# Side-chain swaps in a nanobody against a Rieske domain protein

The target is a Rieske domain-containing protein from unclassified Candidatus Rokubacteria: MQDATRRDTWVRIGAVDRFEAGRITPVPLEWPTRAPDGPRTRLSVYVRRNADGSFVVFHGRCPDTGAPLAWDPRTERFFCPCRGSVFDREGRVLAGPAPRPLDRHRWKVEAGVLYAGRISGQEGPAFPLAV

The starting binder is a 122-residue nanobody: QVQLVESGGGVVQAGGSLRLSCAASGSISNIKTLAWYRQAPGNVRRLVAAILVKSGSINYEDSVRGRFTISRDNAENTVSLQMNSLKPEDTAIYYCNVIEKADDFGNLKVSWGQGTQVTVSS

Computed backbone of the complex, before any changes:
Amino acid sequence: MQDATRRDTWVRIGAVDRFEAGRITPVPLEWPTRAPDGPRTRLSVYVRRNADGSFVVFHGRCPDTGAPLAWDPRTERFFCPCRGSVFDREGRVLAGPAPRPLDRHRWKVEAGVLYAGRISGQEGPAFPLAV
Amino acid sequence: QVQLVESGGGVVQAGGSLRLSCAASGSISNIKTLAWYRQAPGNVRRLVAAILVKSGSINYEDSVRGRFTISRDNAENTVSLQMNSLKPEDTAIYYCNVIEKADDFGNLKVSWGQGTQVTVSS
Repeated sequence: MQDATRRDTWVRIGAVDRFEAGRITPVPLEWPTRAPDGPRTRLSVYVRRNADGSFVVFHGRCPDTGAPLAWDPRTERFFCPCRGSVFDREGRVLAGPAPRPLDRHRWKVEAGVLYAGRISGQEGPAFPLAV
Repeated sequence: QVQLVESGGGVVQAGGSLRLSCAASGSISNIKTLAWYRQAPGNVRRLVAAILVKSGSINYEDSVRGRFTISRDNAENTVSLQMNSLKPEDTAIYYCNVIEKADDFGNLKVSWGQGTQVTVSS
């Protein structure tokens, strides 16, 4: 296998048994930056385990401004604190200026452990380095 | 954790004014955003106005800009919404909202008040 470390970089989320089906759970992660010796970025993902055992791993930043998202389990909505975008549990925009649904990370399960990869369709670091 | 109590709702004629107040109590040092949202029947709860605590920046929904003013009193831990030139389309349940930092990894906690009804008659 050729070394394709940027394409193959996976960040450990945790054991799959940690995640209750139907629940959205914030998981704090430390992400590698593009700079080899640069600081790691601290940012949560939101993990949803589906009834069939599959996952959705939402990026923790709003697609409008890059602000961190807040998940509210009582309303089952994501809220962006900056300009007030509201998203449903599928990450679809319900209200506000956000230009697209919540971004999602690639995911995999190996030996009962869930991993997050890059945002789908993106190469390189998962986040802007400035934030 | 933050606890929110709203007051000031009521029935008012179009063109009138109301002032909503929200008393925040509990742990306030981690608050990132103070806001008012509203929800009309059958609709999604939407932002009306927000204060970003760190910068002091204020954001208004376009339809209320120039008519509504959000303000806070740090000494009283109160956030208020002055609503002028009210229109029938402003009729909704208004909710006080706080978003606070939950940890150093960007996790946030959302708190709501009980809601207060504002009804604007023609």

Numbering runs sequentially along each chain, without an antibody scheme. The binder's CDR3 lies across target strand residues Pro28, Leu29, Glu30, Arg42 and Ser44, and reaches a largely nonpolar patch around Ala70 and Pro81. CDR1 and CDR2 meet the target's Pro81–Cys82 loop, while the framework touches target Asp72, Phe79, Gly84, Leu94 and Ala95.

All structures and binding changes here are computed predictions, not measurements. Each variant is built on the current lead, the best design so far.

## 1. Phe105→Tyr

Phe105→Tyr appears to leave predicted binding unchanged. Either CDR3 ring rests against target Pro28, Leu29, Glu30 and Arg42, with its backbone hydrogen-bonded to Ser44. The hydroxyl adds a bond to Glu30, perhaps only repaying the cost of shedding water.

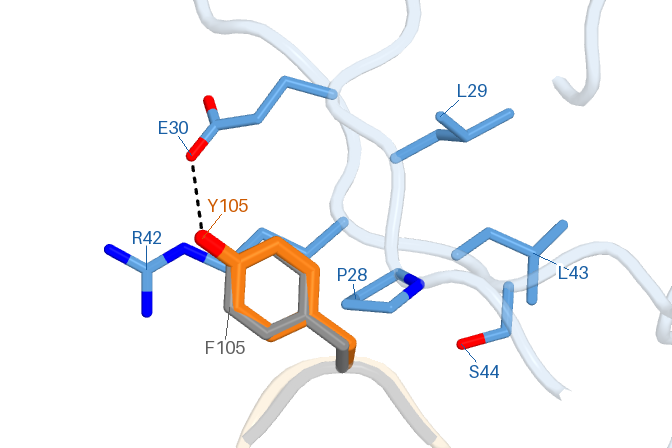
Phe105→Tyr near target Pro28, Glu30, Arg42 and Ser44, with the old side chain gray, the new one orange and target residues blue. Here and below, any dashes link polar atoms that lie close in one sampled model; the description keeps to bonds found in a majority of the models.

## 2. Val110→His

The Val110→His variant looks like a far worse binder in the model. Valine in CDR3 sits against target Ala70 and Asp72. Histidine yields no reliable pose, possibly because its larger, polar ring does not fit there.

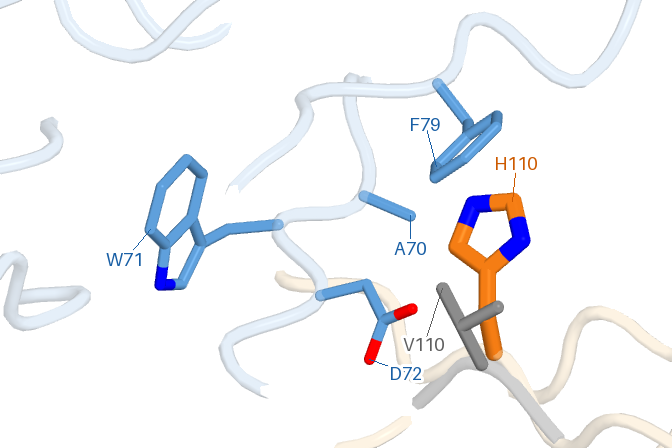
Val110→His laid onto the earlier pose, beside target Ala70 and Asp72.

## 3. Asn59→Met

With Asn59→Met, predicted binding is weaker. The CDR2 asparagine hydrogen-bonds to the backbone of target Cys82. Methionine leans on Arg83 instead, apparently a poor exchange for that polar link.

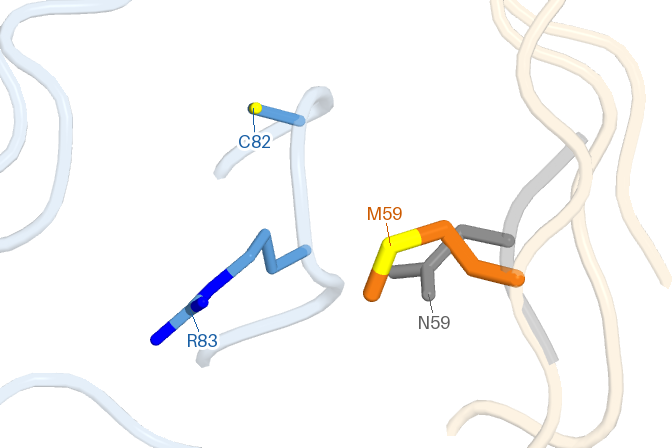
Asn59→Met beside target Cys82 and Arg83.

## 4. Leu108→Phe

Against the current lead, Leu108→Phe is predicted to be far weaker. This CDR3 leucine nestles among target Pro68, Leu69, Ala70 and Pro81. Phenylalanine is also hydrophobic but gives no dependable pose, so shape may matter here.

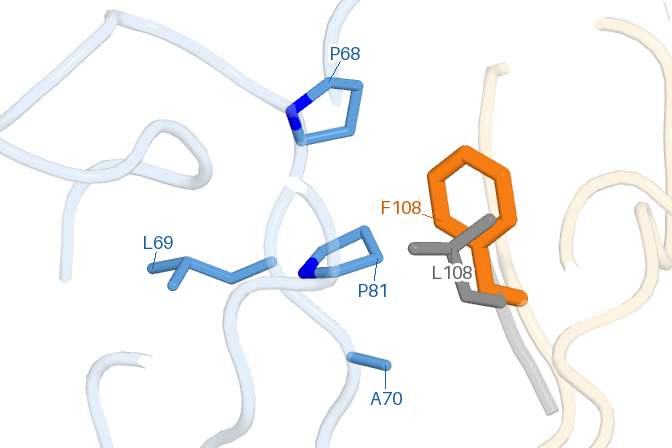
Leu108→Phe with target Pro68, Leu69, Ala70 and Pro81.

## 5. Asn59→Trp

Under Asn59→Trp, computed affinity falls sharply. The model cannot place this binder with confidence. Like methionine, tryptophan probably cannot reproduce asparagine's bond to the target Cys82 backbone, and it adds considerable bulk.

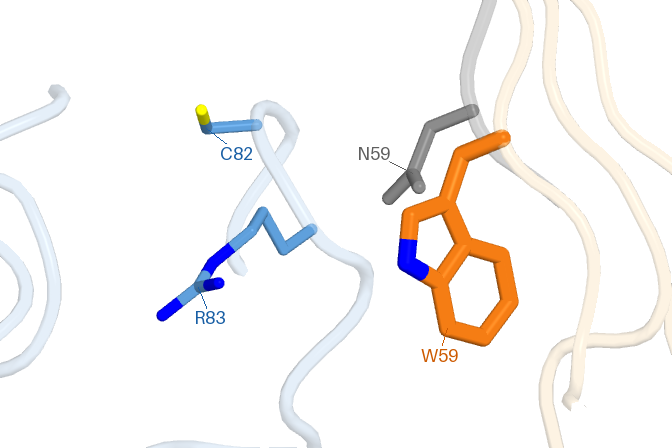
Asn59→Trp near target Cys82 and Arg83.

## 6. Asp104→Gly

Asp104→Gly seems to make no difference to predicted binding. Both residues merely graze target Arg42, suggesting that this CDR3 aspartate gains little from the opposite charge nearby.

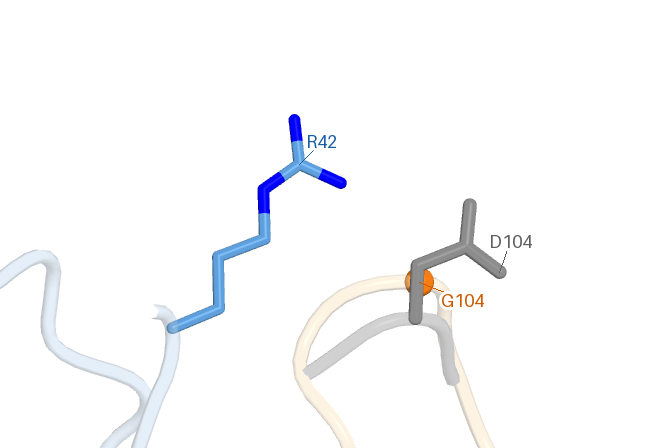
Asp104→Gly next to target Arg42.

## 7. Ile99→Tyr

The Ile99→Tyr variant looks neither better nor worse in the model. Tyrosine keeps the CDR3 isoleucine's contacts with target Ala70 and Pro81 and also reaches Phe79. There seems to be room for a ring, but no reward.

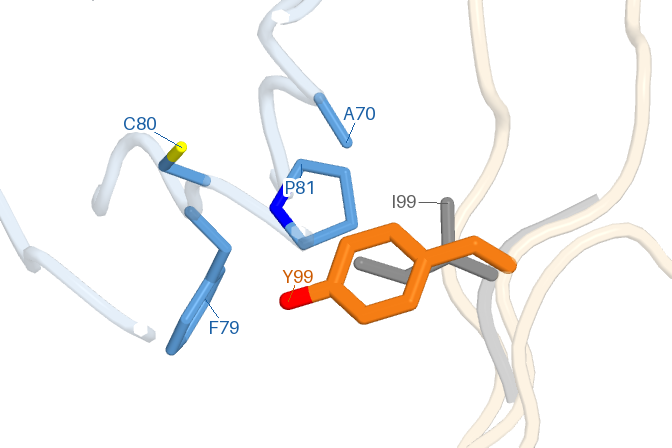
Ile99→Tyr with target Ala70, Phe79 and Pro81.

## 8. Leu52→Lys and Val110→Tyr

With Leu52→Lys and Val110→Tyr, the binder is expected to bind far worse. In the lead, CDR2's Leu52 brushes target Pro81 and Cys82, and Val110 meets Ala70 and Asp72. No trustworthy pose emerges. Another ring at 110 echoes variant 2, but the new charge at 52 could also contribute.

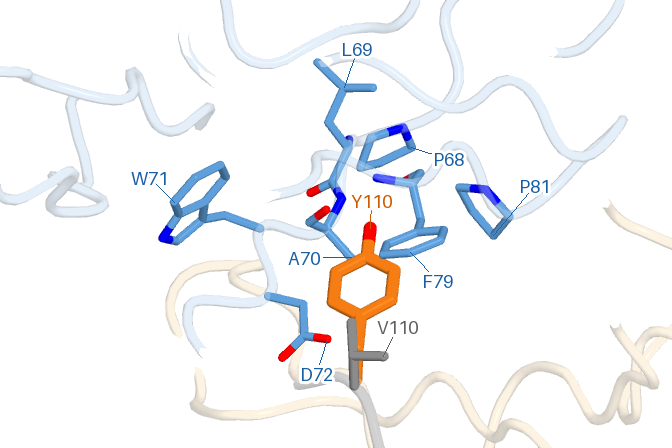
Val110→Tyr laid onto the earlier pose, near target Ala70, Asp72 and Phe79.

## 9. Ile99→Pro

Compared with the lead, Ile99→Pro is computed to be much weaker. Isoleucine covers target Ala70 and Pro81, whereas proline leaves the pose uncertain. Its constrained backbone and missing amide hydrogen may distort the base of CDR3.

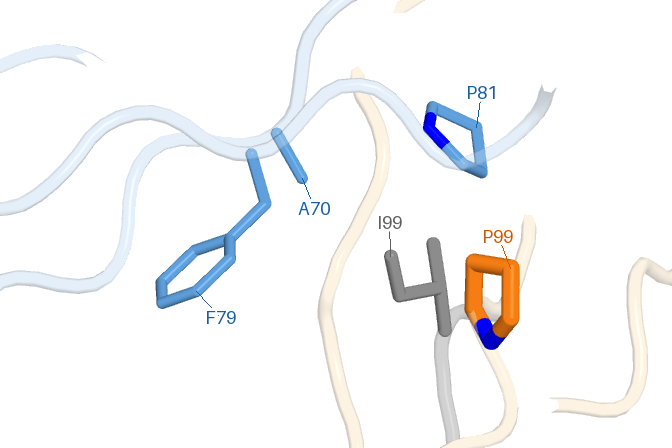
Ile99→Pro near target Ala70, Phe79 and Pro81.

## 10. Ile99→Leu

Under Ile99→Leu, predicted affinity goes up. Leucine touches the same target residues, Ala70 and Pro81, while binder Asn107 gains a hydrogen bond to target Tyr46. The different branching may let CDR3 settle differently. This becomes the current lead.

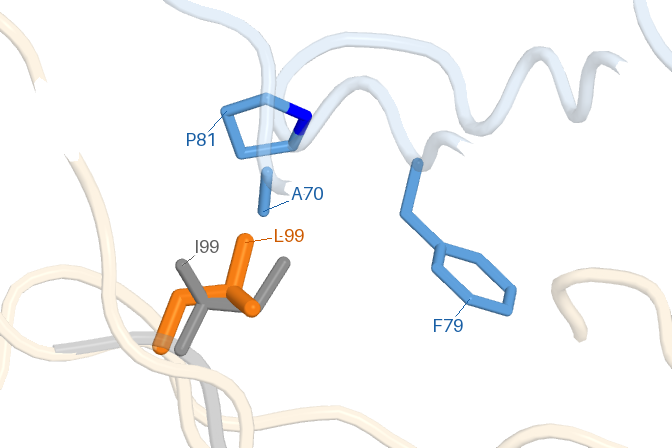
Ile99→Leu with target Ala70, Phe79 and Pro81.

## 11. Leu108→Phe

Leu108→Phe, now alongside Leu99, appears to impair modelled binding. The ring keeps target Pro68, Ala70 and Pro81 and adds Leu69. However, binder Asn107 loses target Pro26 and binder Val110 loses target Ala70, suggesting that the extra bulk displaces its neighbors.

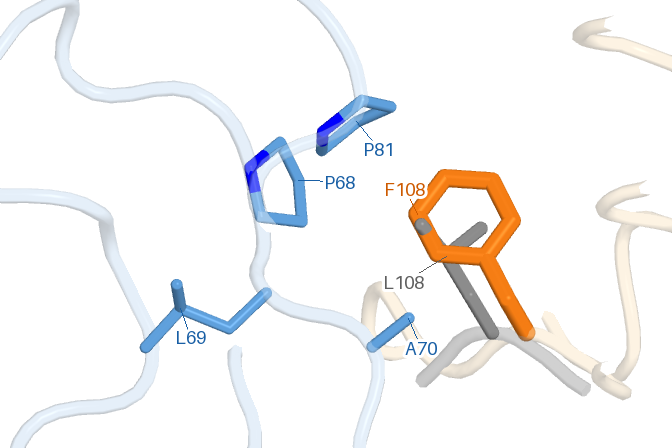
Leu108→Phe among target Pro68, Leu69, Ala70 and Pro81.

## 12. Asp103→Phe and Phe105→Tyr

The variant with Asp103→Phe and Phe105→Tyr looks like a worse binder in the model. CDR3's Asp103 skims target Ser44, while Phe103 finds no stable partner. Tyr105 bonds to target Glu30 but lacks the Leu29 contact and backbone bonds to Ser44. Binder Asn107 also loses target Pro26 and Tyr46.

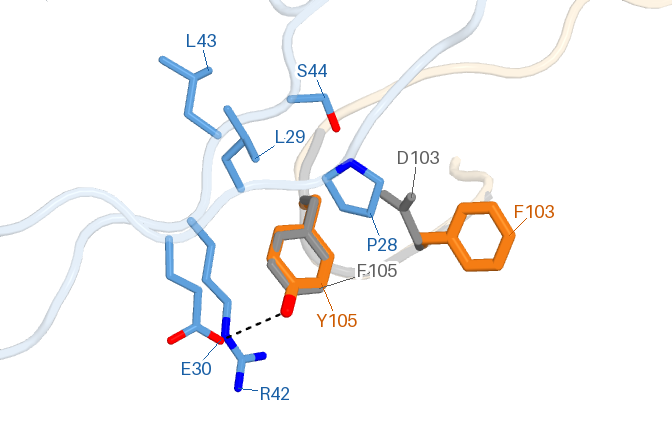
Phe105→Tyr and Asp103→Phe, with target Pro28, Glu30, Arg42 and Ser44.

## 13. Phe105→Tyr

With Phe105→Tyr alone, the binder is expected to match the current lead. Tyrosine retains all of phenylalanine's contacts, including the bonds to target Ser44, and adds one to Glu30. Variant 12's decline therefore probably comes from Phe103, alone or combined with the tyrosine.

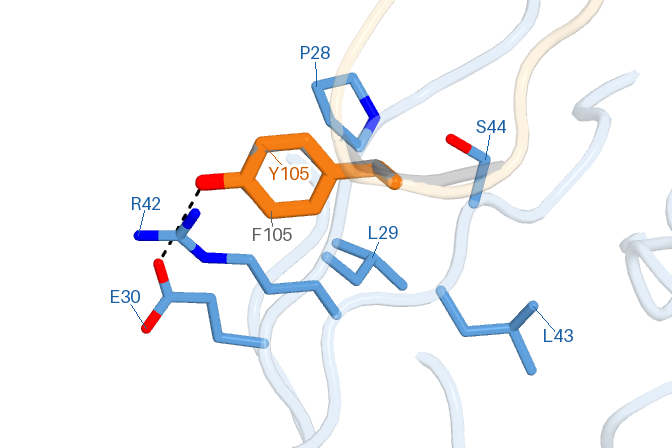
Phe105→Tyr against target Pro28, Leu29, Glu30, Arg42 and Ser44.

## 14. Phe105→Leu

Against the lead, Phe105→Leu is predicted to be far weaker. Leucine retains only target Pro28, losing the backbone bonds to Ser44 too. Binder Asp104 gains a backbone bond to target Arg42, and Asn107 reaches Pro28 but drops its bond to Tyr46. Binder Leu108 leaves target Pro81. The ring seems to help position the whole loop.

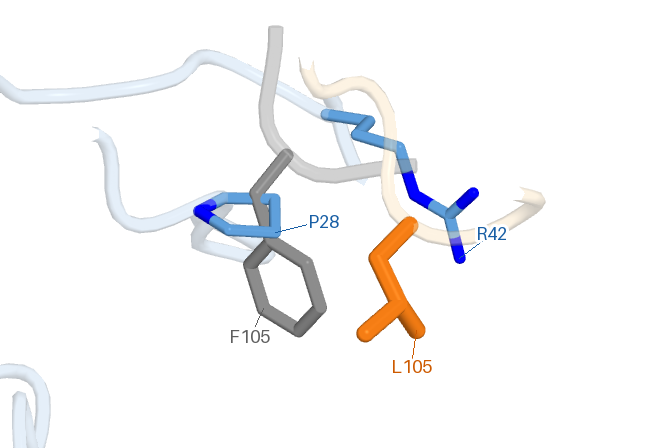
Phe105→Leu near target Pro28 and Arg42, with the old binder laid onto the new pose.

## 15. Asn107→Gln

Under Asn107→Gln, computed affinity rises. The longer CDR3 amide still rests on target Pro26 but gives up the Tyr46 bond, and binder Leu108 loses target Pro68. These contacts do not explain the gain, though they suggest that the Tyr46 bond is dispensable. This becomes the current lead.

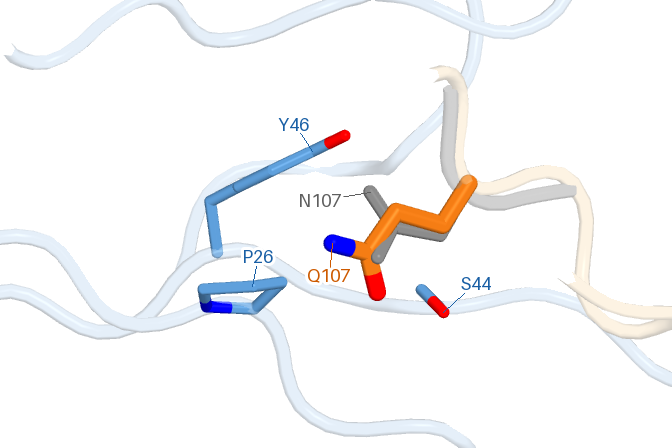
Asn107→Gln with target Pro26, Ser44 and Tyr46.

## 16. Leu99→Thr and Phe105→Leu

Leu99→Thr with Phe105→Leu appears to impair predicted binding severely. The smaller, polar threonine keeps target Pro81 but loses Ala70, and Leu105 again holds only Pro28. Binder Leu108 regains target Pro68. Since Leu105 alone fares badly in variant 14, threonine's share is unknown.

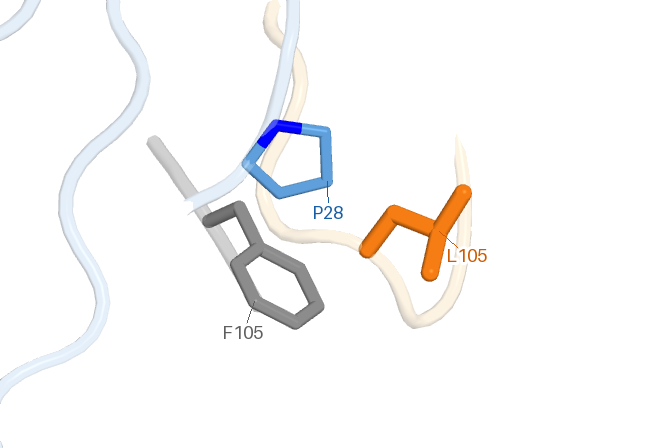
Phe105→Leu beside target Pro28, with the old binder laid onto the new pose.

## 17. Thr33→Trp and Leu99→Ile

The variant with Thr33→Trp and Leu99→Ile looks like a better binder in the model. In the lead, CDR1's threonine hardly reaches target Pro81, whereas tryptophan spreads over Pro81, Cys82 and Gly84. Ile99 keeps target Ala70 and Pro81, and binder Leu108 recovers Pro68. Broader coverage of the target loop is a plausible cause, but neither swap is isolated here. This becomes the current lead.

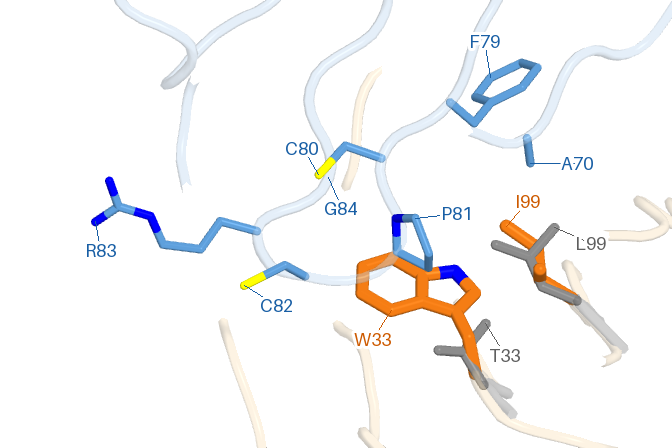
Thr33→Trp and Leu99→Ile with target Ala70, Pro81, Cys82 and Gly84.

## 18. Phe105→Pro and Gln107→Leu

With Phe105→Pro and Gln107→Leu, the binder is expected to bind worse. Proline only grazes target Pro28 and Arg42, giving up the ring's packing and the Ser44 bonds. Binder Gly106 now bonds to Ser44 through its backbone, and Leu107 adds target Pro28 to Pro26. These may partly compensate, though the swaps' effects cannot be separated.

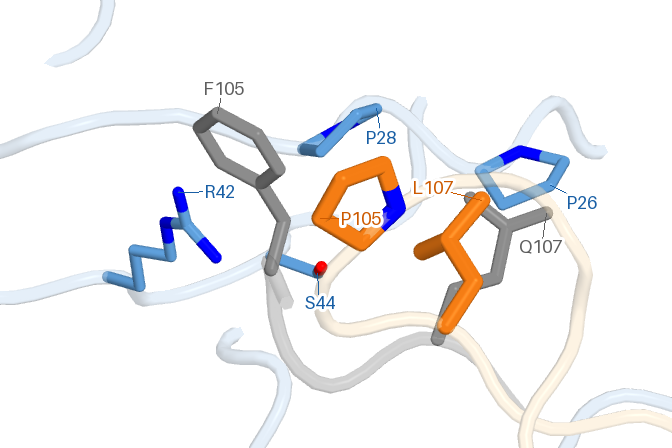
Phe105→Pro and Gln107→Leu near target Pro26, Pro28, Arg42 and Ser44, with the old binder laid onto the new pose.

## The final design

Variant 17 is the best overall: QVQLVESGGGVVQAGGSLRLSCAASGSISNIKWLAWYRQAPGNVRRLVAAILVKSGSINYEDSVRGRFTISRDNAENTVSLQMNSLKPEDTAIYYCNVIEKADDFGQLKVSWGQGTQVTVSS

It differs from the start by Thr33→Trp and Asn107→Gln, with position 99 back to isoleucine. It is predicted to bind far better than the starting design, and its interface is modelled with confidence.

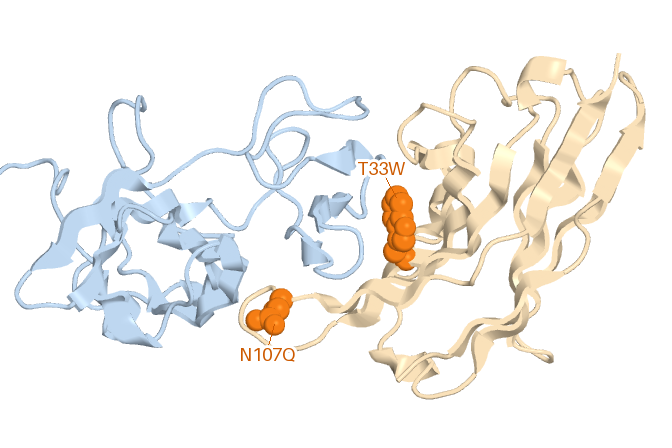
The final complex, with the target pale blue, the binder pale orange and side chains that differ from the start as orange spheres.

## What this target wants

The predictions favor an aromatic ring, phenylalanine or tyrosine, at binder position 105, lying against target Pro28, Leu29, Glu30 and Arg42 with its backbone bonded to Ser44. Around target Ala70 and Pro81, they favor branched aliphatic side chains: isoleucine or leucine at 99, where tyrosine is tolerated, leucine at 108 and valine at 110.

At the target's Pro81–Gly84 loop, they favor binder Asn59 for its backbone bond and Trp33, though the latter is seen only together with the return to Ile99. Glutamine is preferred to asparagine at 107, over target Pro26. The framework contacts from binder Tyr37, Val44, Arg46, Leu47 and Trp112 persist but are untested.

The predictions argue against rings at 108 or 110, proline at 99, large hydrophobic residues at 59, losing the ring at 105 and probably phenylalanine at 103. An added contact or hydrogen bond does not by itself improve predicted binding, so judge each swap by what its neighbors keep as well.